Substitution rounds on a minibinder against a LUD domain protein

The target is a LUD domain-containing protein from Prevotellaceae.

Target sequence: MSSKDTILSNIRRNTLEVFERPDLSALLHEAVTYGDKIEQFCQVMQQVGGRAVLLREGESVDQLIRRQYPQAQRVASTVEHIDTAYGRQAVTCGTFHPDSVERSADLNGTDLAIIKGRLGVCENGAVWMQQDVEQRTIYFIADALVILLDRRLLVNNMHEAYERIDTGDYGYGVFISGPSKTADIEQALVLGAHGAADVTVVLV

Starting binder sequence: SRRPPGSFTYIIDKDAGIVMAFGRDPDGELEVVIKLADRRPAEFTSADDARRFLDRHADEIPADLLELARRLLAN

Modelled complex:
């Protein structure tokens, strides 16, 4: 099976599962599972063109972000504090909140967006985000995306992911697996605004 | 050996009854699925065909999602 066929199958299956939710209990026995979810998630994130970084004890999320994106000047953030495996930290790298602008077009030119993920999927590297801002396009307009994700909120596959989001109260949500395109600075300058060229998941 | 999986974006807007999925394999080949409320899912492998579909149904799509879909197709 080619990688193109795998992508198309994942897209079609995920779309149908949102609108066609039959009892899948008989099929769950065949769902992919992993012995080390953190290791698998880090591997698949690299395969889809992103990266995942496991926060180490004593490490600051702010310092990690500043090291990874030292050139980022206009930084959107929806996160002021984050609970990590090693304690709660303030997140202070952000320079504005997405809802401080009036229109989604005013988000153009955002170098980095820092957002909180709700769960991660080990089979394909998807991360689920639910709307917690009015400017819901921020996940896509920034040149780079940092997703802060609790390392304990990893699920094996999309079936487990859909079960978790079905119990949530949300109107709008997204799965993002990897960057929306391969980064090419010359092409990004020609197009102006486009989806994120770089995606980092920090497993906190 | 298997090739690595490609990337994708999957948007669920339950209030509008819309699902959109935008995927590219590592070779850059596109797959788009657009489910509008009260319609069957539409599938595209051409960005131009997907954009024409969006233009034809623009009044059925929240303005910010329409702009987002157009940006994702331009990648």
């Amino acid at each position: 099976m080619s990688s193109k066929d795998t992508i198309l199958s994942n897209i079609r299956r995920n779309t149908l599962e949102v609108f066609e939710r039959p009892d899948l209990s008989a099929l769950l026995h065949e769902a992919v599972t992993y012995g080390d979810k953190i290791e698998q998630f880090c591997q698949v994130m690299q395969q889809v063109g992103g990266r995942a970084v496991l926060l180490r004890e004593g490490e600051s999320v702010d310092q990690l972000i500043r090291r990874q994106y030292p050139q980022a000047q206009r930084v959107a953030s929806t996160v002021e504090h984050i609970d990590t495996a090693y304690g709660r930290q303030a997140v202070t790298c952000g320079t504005f909140h997405p809802d401080s602008v009036e229109r989604s077009a005013d988000l153009n030119g955002t170098d980095l967006a820092i957002i909180k993920g709700r769960l991660g999927v080990c089979e394909n590297g998807a991360v689920w985000m639910q709307q917690d801002v009015e400017q819901r396009t921020i996940y896509f307009i920034a040149d780079a995306l940092v997703i802060l994700l609790d390392r304990r909120l990893l699920v094996n596959n999309m079936h487990e992911a859909y079960e978790r989001i079905d119990t949530g109260d949300y109107g709008y949500g997204v799965f993002i697996s990897g960057p929306s395109k391969t980064a090419d600075i010359e092409q990004a300058l020609v197009l102006g605004a486009h989806g994120a060229a770089d995606v980092t998941v920090v497993l906190v | 050996s298997r090739r690595p999986p490609g990337s994708f974006t999957y948007i669920i807007d339950k209030d509008a009854g819309i699902v959109m999925a935008f995927g590219r394999d590592p070779d850059g080949e596109l797959e788009v699925v657009i489910k509008l409320a009260d319609r069957r899912p539409a599938e595209f492998t051409s960005a131009d065909d997907a954009r024409r579909f969006l233009d034809r149904h623009a009044d059925e799509i929240p303005a910010d999602l329409l702009e987002l879909a157009r940006r994702l197709l331009a990648n």

Every structure and outcome here is a computed prediction, and none has been measured in an experiment.

Round 1 makes D13->P and E31->K in the starting binder, the first parent. D13, on strand 1, forms a salt bridge with target R136 and touches Y172, while E31, on strand 3, rests against target L8. The modelled interaction gets much weaker, and the parent stays. No reliable placement emerges. Proline may disrupt the strand, but its effect cannot be separated from the charge reversal.

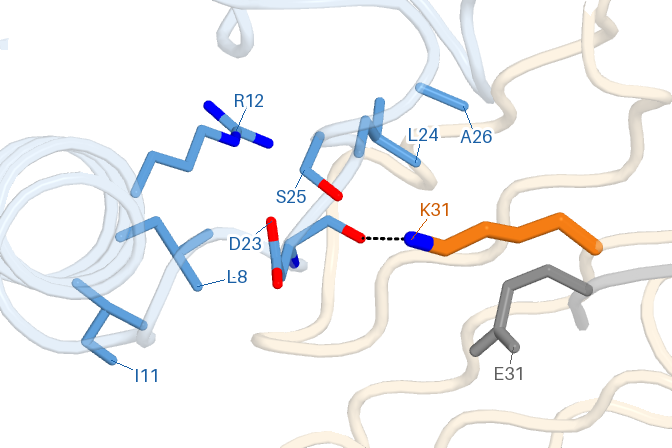
E31->K near target L8, I11 and R12, with the old side chain gray, the new one orange and target residues blue. Only one of the repeated predictions is pictured each time, with dashes for its possible hydrogen bonds; only those that persist from model to model count as bonds in the text.

Round 2 pairs R3->Q with F8->L. R3, in the N-terminal loop, has no settled partner. F8, on strand 1, lies against target N124, A126 and S177 and shares a backbone hydrogen bond with S177. Predicted binding is about the same, so the parent is kept. Binder L8 retains the backbone bond without the ring's packing, and Q3 brushes target S2 and S3. An aromatic ring seems dispensable at position 8 in this background.

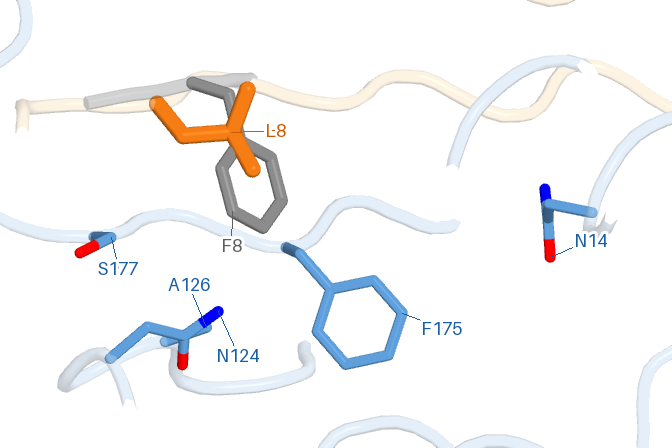
F8->L among target N124, A126, F175 and S177.

Round 3 tries I12->M and L65->M. I12, on strand 1, touches target W128 and bonds to the G173 backbone. L65, on helix 2, meets target R136 and Y172. The calculation strongly disfavors the pair, which is dropped. The binder cannot be placed with confidence. Longer, more flexible methionines may fit less well than branched side chains, though either change could be responsible.

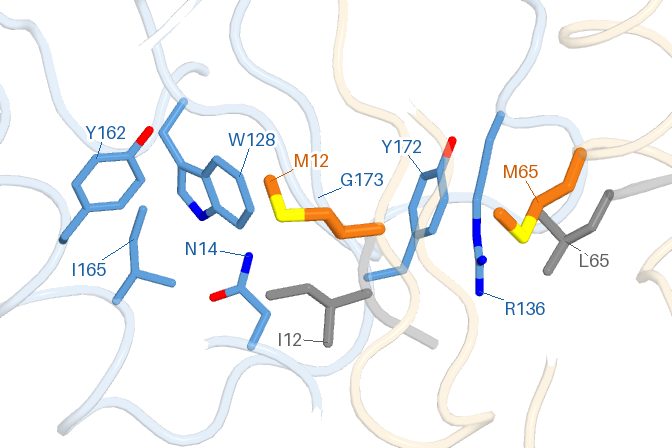
I12->M and L65->M with target W128, R136, Y172 and G173.

Round 4 combines D13->E and L65->D, replacing two residues that both contact target R136 and Y172. The prediction hardly moves, and the parent stands. E13 preserves the salt bridge and the tyrosine contact, while D65 only grazes the two residues. Binder D64 loses its bridge to target R136, and binder E67 gains a hydrogen bond to target S104. Gains and losses may roughly cancel.

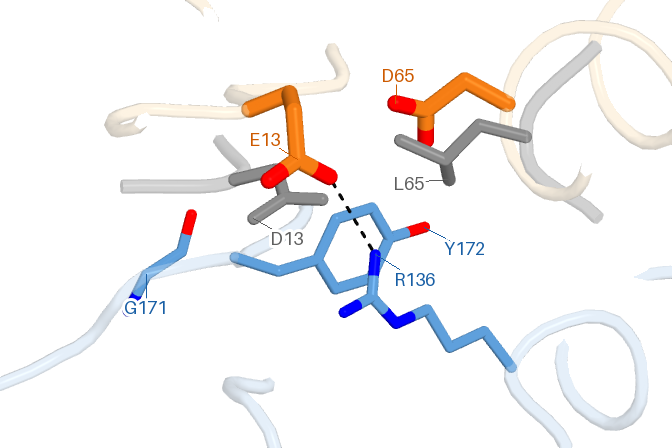
D13->E and L65->D beside target R136, G171 and Y172.

Round 5 changes helix 2 with D64->N and L68->I. D64 forms a salt bridge with target R136, and L68 leans on target F140. The variant is predicted to bind much more tightly and becomes the parent. N64 gives up the bridge, but I68 reaches target R136 and T137 as well as F140. Binder D15 adds a backbone bond to target G171, and binder E67 engages target S104 and T137. The helix may seat better, though neither substitution is tested alone.

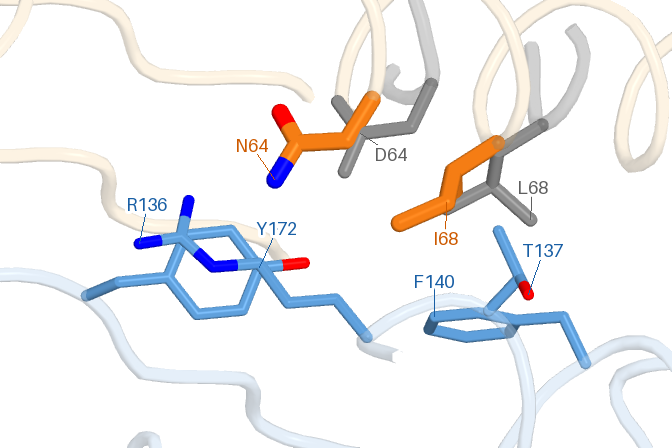
L68->I and D64->N against target R136, T137, F140 and Y172.

Round 6 makes R2->N and R3->F in the N-terminal loop, plus the reversion N64->D. R2 has no lasting contact, R3 skims target S3, and N64 lightly meets target R136 and T137. The modelled interaction gets stronger, and all three carry forward alongside I68. In a shifted pose, F3 lies on target S180, binder P4 meets target P179, and D64 regains its bridge to target R136. The benefit could come from loop packing, the restored charge pair or both.

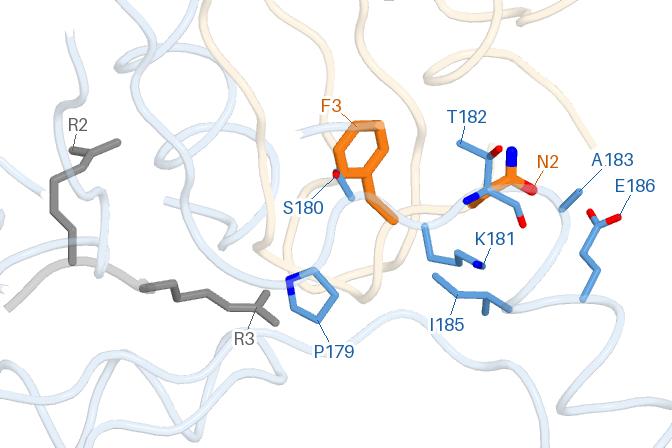
R2->N and R3->F near target P179, S180, K181 and T182, with the old binder laid onto the new pose.

Round 7 introduces S7->Y, D13->Q and I18->M. S7, on strand 1, touches target G178 and hydrogen bonds to the P179 backbone. D13 bridges to target R136, and I18, on strand 2, just reaches target F19. This is expected to be a much weaker binder and is set aside. Y7 contacts target V48 and S177 without the serine's bond, Q13 trades the salt bridge for hydrogen bonds, and M18 has no steady partner. Bulk at position 7 and lost charge at 13 are possible causes, neither isolated.

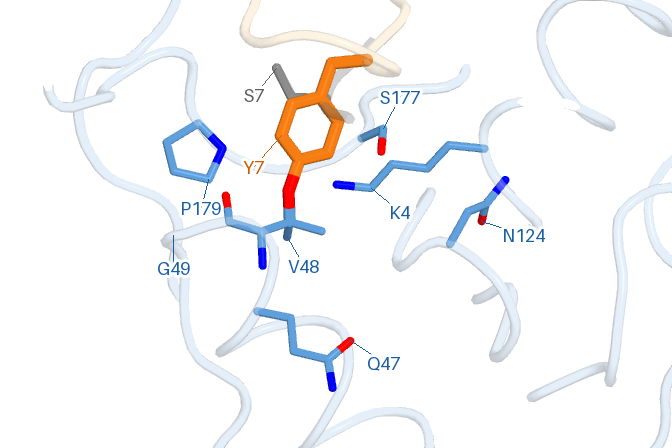
S7->Y near target V48, N124, S177 and P179.

Round 8 tests F8->M with L65->K. F8 now sits among target I11, N124, A126 and S177, while L65 makes only glancing contact with target R136 and Y172. The pair is predicted to destabilize the complex severely, so the parent remains. There is no dependable pose to inspect. Since aspartate was tolerated at 65, repulsion between lysine and target R136 is plausible, but methionine may also fit poorly at 8.

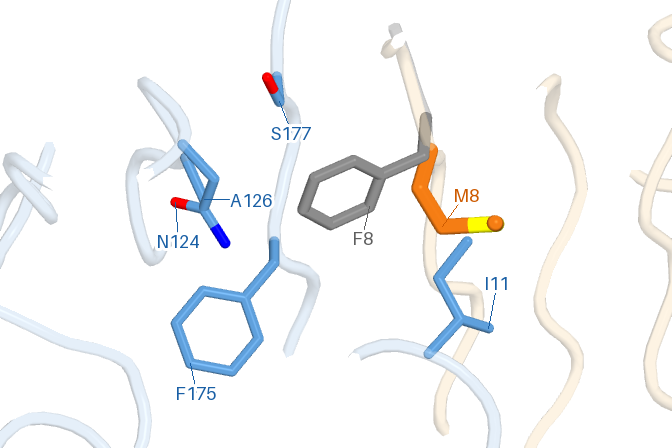
F8->M among target I11, N124, A126 and S177, with the variant laid onto the parent's pose.

Round 9 makes F8->N, K35->V and N75->K. F8 occupies the same pocket, K35 on strand 3 brushes target F19, and the C-terminal N75 has no regular contact. The variant is predicted to bind more weakly and is not kept. The pose shifts, leaving N8 with only its backbone bond to target S177. V35 has no steady contact, and K75 grazes target Q187. A small polar residue probably suits the pocket poorly, although the other changes may contribute.

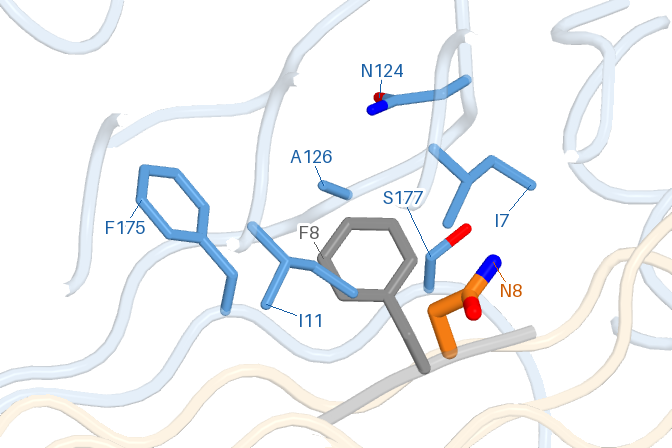
F8->N with target I7, I11, N124, A126 and S177.

Round 10 makes N75->R alone, at a terminus with no stable hold on the target. The calculation shows no clear preference, and the parent continues. R75 only skims target K181, which suggests that this position contributes little.

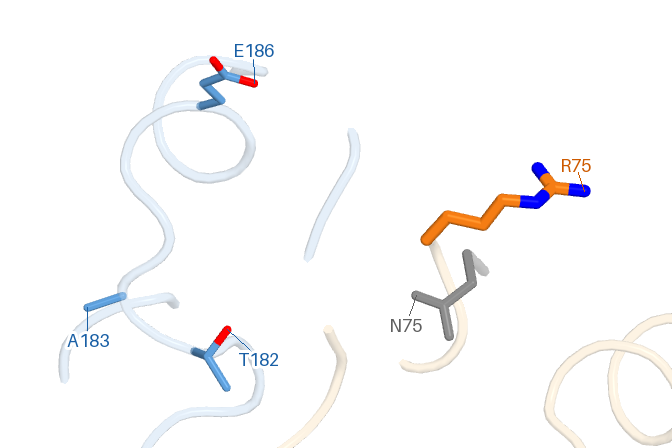
N75->R near target T182, A183 and E186.

Round 11 tries F8->Y, adding a hydroxyl to the ring that contacts target I11, N124, A126 and S177. The modelled interaction becomes far weaker, so F8 stays. Y8 keeps the backbone bond, touches target I7, I11 and S177, and hydrogen bonds to target N124, but the pose shifts. These contacts do not explain the loss. Perhaps making room for the hydroxyl pushes the binder out of its preferred position.

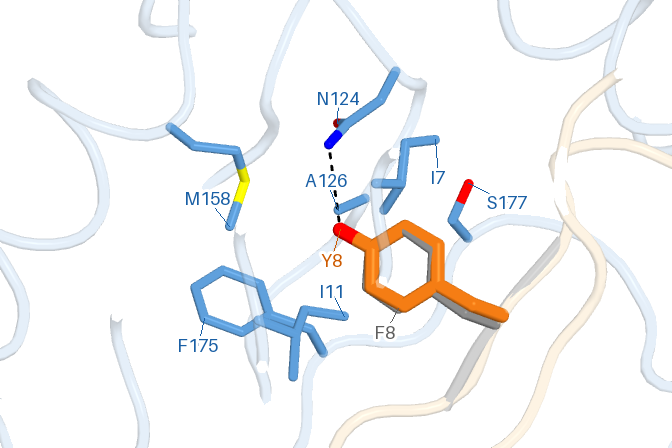
F8->Y among target I7, I11, N124, F175 and S177.

Round 12 makes V19->D on strand 2, where valine rests on target F19. The substitution is favored by the calculation and joins the parent. D19 lies against target I11 instead. Binder F8, Y10 and A21 gain contacts with target S3, N10 and I7 respectively, while binder E31 loses its bridge to target R12. Aspartate forms no salt bridge with the target, so the gain may come from a better fit against the target's N-terminal helix.

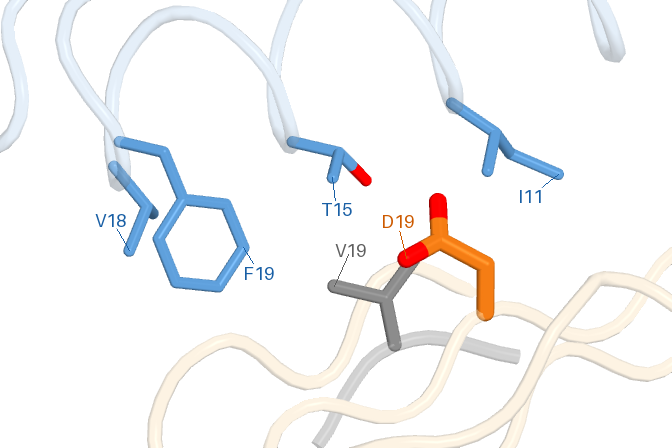
V19->D beside target I11, T15, V18 and F19.

Round 13 pairs D15->V with E31->F. D15, in the loop after strand 1, touches target G171 and shares a backbone bond with it, and E31 now contacts target K4. Expected binding is essentially unchanged, and neither is retained. V15 keeps the contact but loses the bond, while F31 covers target K4 and I7. The added nonpolar packing may offset lost hydrogen bonding.

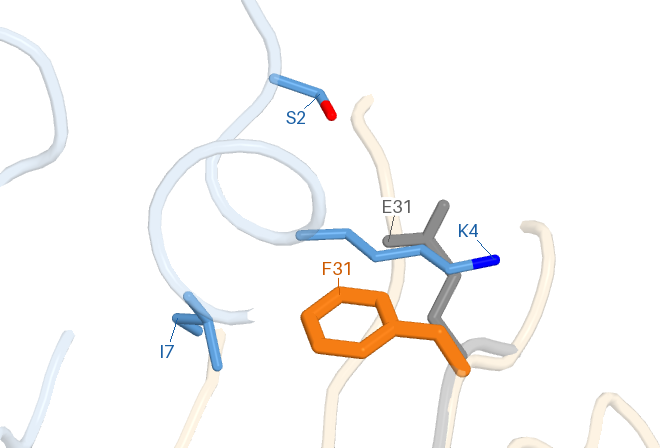
E31->F against target S2, K4 and I7.

Round 14 tests E67->F on helix 2, where glutamate hydrogen bonds to target S104. The modelled complex is about as stable as before, leaving the parent in place. F67 settles against target T137 and I141, while binder I11 and D13 lose contact with target Y172. This looks like an even exchange of interactions.

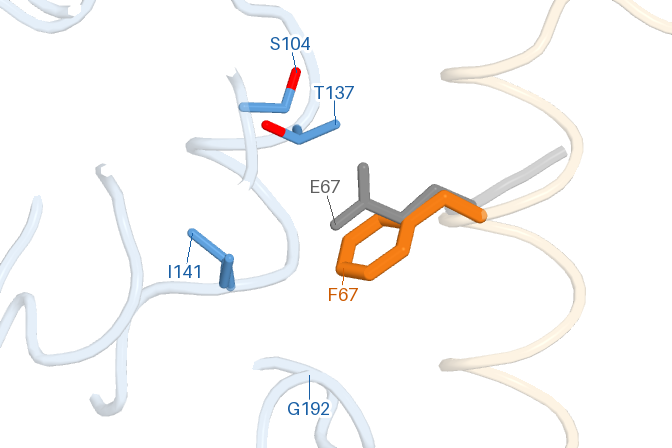
E67->F near target S104, T137 and I141.

Round 15 makes K35->A, A63->D and A74->S. K35 lies along target I11, A63 on helix 2 has no consistent partner, and A74 in the tail bonds through its backbone to target K181. The prediction is level with the parent, which is kept. A35 scarcely reaches target I11, D63 stays unengaged, and S74 preserves the backbone bond. None of these side chains appears to bear much load.

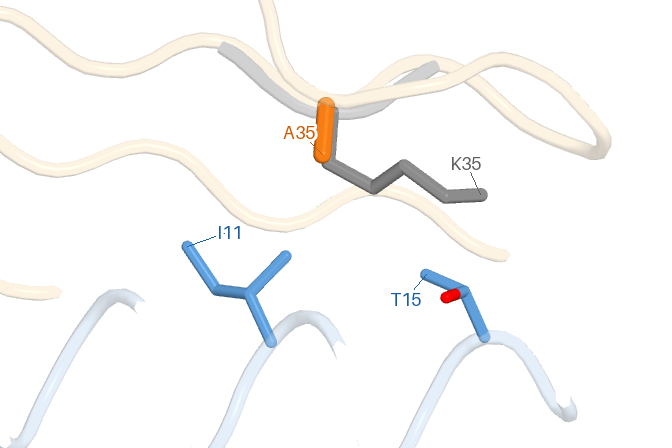
K35->A beside target I11 and T15.

Round 16 combines Y10->H and D19->E. Y10, on strand 1, touches target I7, Y162 and F175 and hydrogen bonds to N10, while D19 meets target I11. Computed binding changes little, so the parent holds. H10 loses the bond to target N10 but keeps both aromatic neighbors and the backbone pairing with target F175. E19 reaches target T15 with a hydrogen bond, which may compensate.

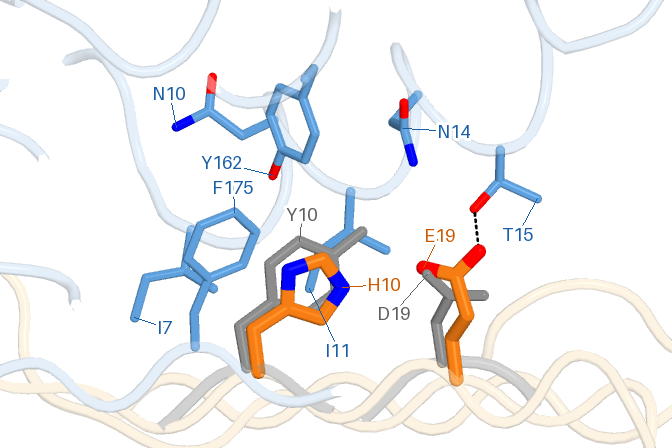
Y10->H and D19->E with target N10, I11, T15, Y162 and F175.

Round 17 tries D13->S and N75->S. D13 still bridges to target R136 and touches Y172, and N75 now grazes target H194. The variant is expected to bind about as well as the parent and is not adopted. S13 only brushes target G171 and Y172, and S75 makes no lasting contact. The bridge from position 13 thus seems dispensable, perhaps because binder D64 also pairs with that arginine. Lost charge is therefore an unlikely explanation for round 7.

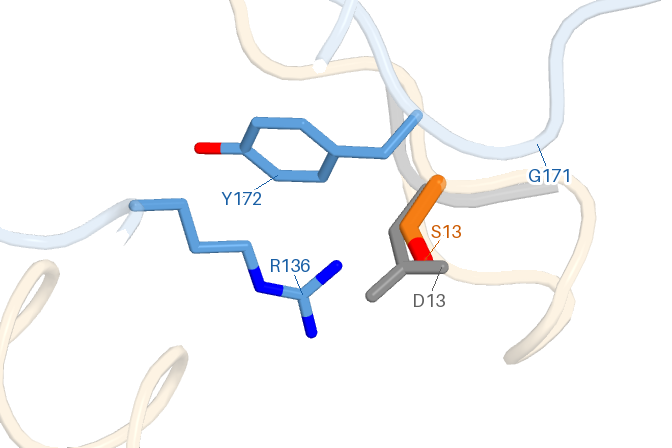
D13->S near target R136, G171 and Y172.

The best design is the parent from round 12, carrying R2->N, R3->F, V19->D and L68->I. Its interface is modelled with confidence, and it is predicted to bind much more tightly than the start.

Final binder sequence: SNFPPGSFTYIIDKDAGIDMAFGRDPDGELEVVIKLADRRPAEFTSADDARRFLDRHADEIPADLLEIARRLLAN

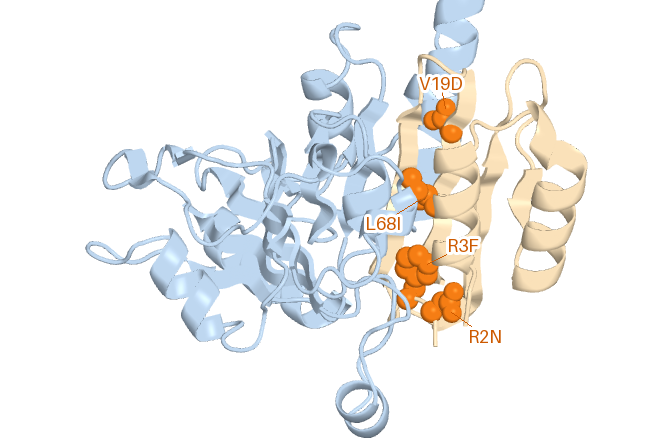
The final complex, with the target pale blue, the binder pale orange and side chains that differ from the start as orange spheres.

The predictions favor a binder whose first strand and following loop pair with the target backbone, joining binder positions 8, 10, 12 and 14 to target S177, F175, G173 and G171. Position 8 suits a nonpolar side chain, phenylalanine or, in an early background, leucine. Position 10 accepts tyrosine or histidine against target Y162 and F175, and the best design keeps a small serine at 7 and isoleucine at 12.

Around this strand, the favored design sets I68 against target T137 and F140, acidic D64 beside target R136, and F3 on target S180, although these arrive in combinations. Aspartate at 19, facing the target's N-terminal helix, is the only gain shown by a single substitution. Binder position 13 tolerates glutamate or serine, and positions 35, 67 and 75 also have latitude.

The clearest thing to avoid is tyrosine at binder position 8. The calculation also disfavors variants containing methionine or asparagine at 8, tyrosine at 7, methionine at 12, proline at 13, or lysine or methionine at 65, though each is seen only alongside other changes.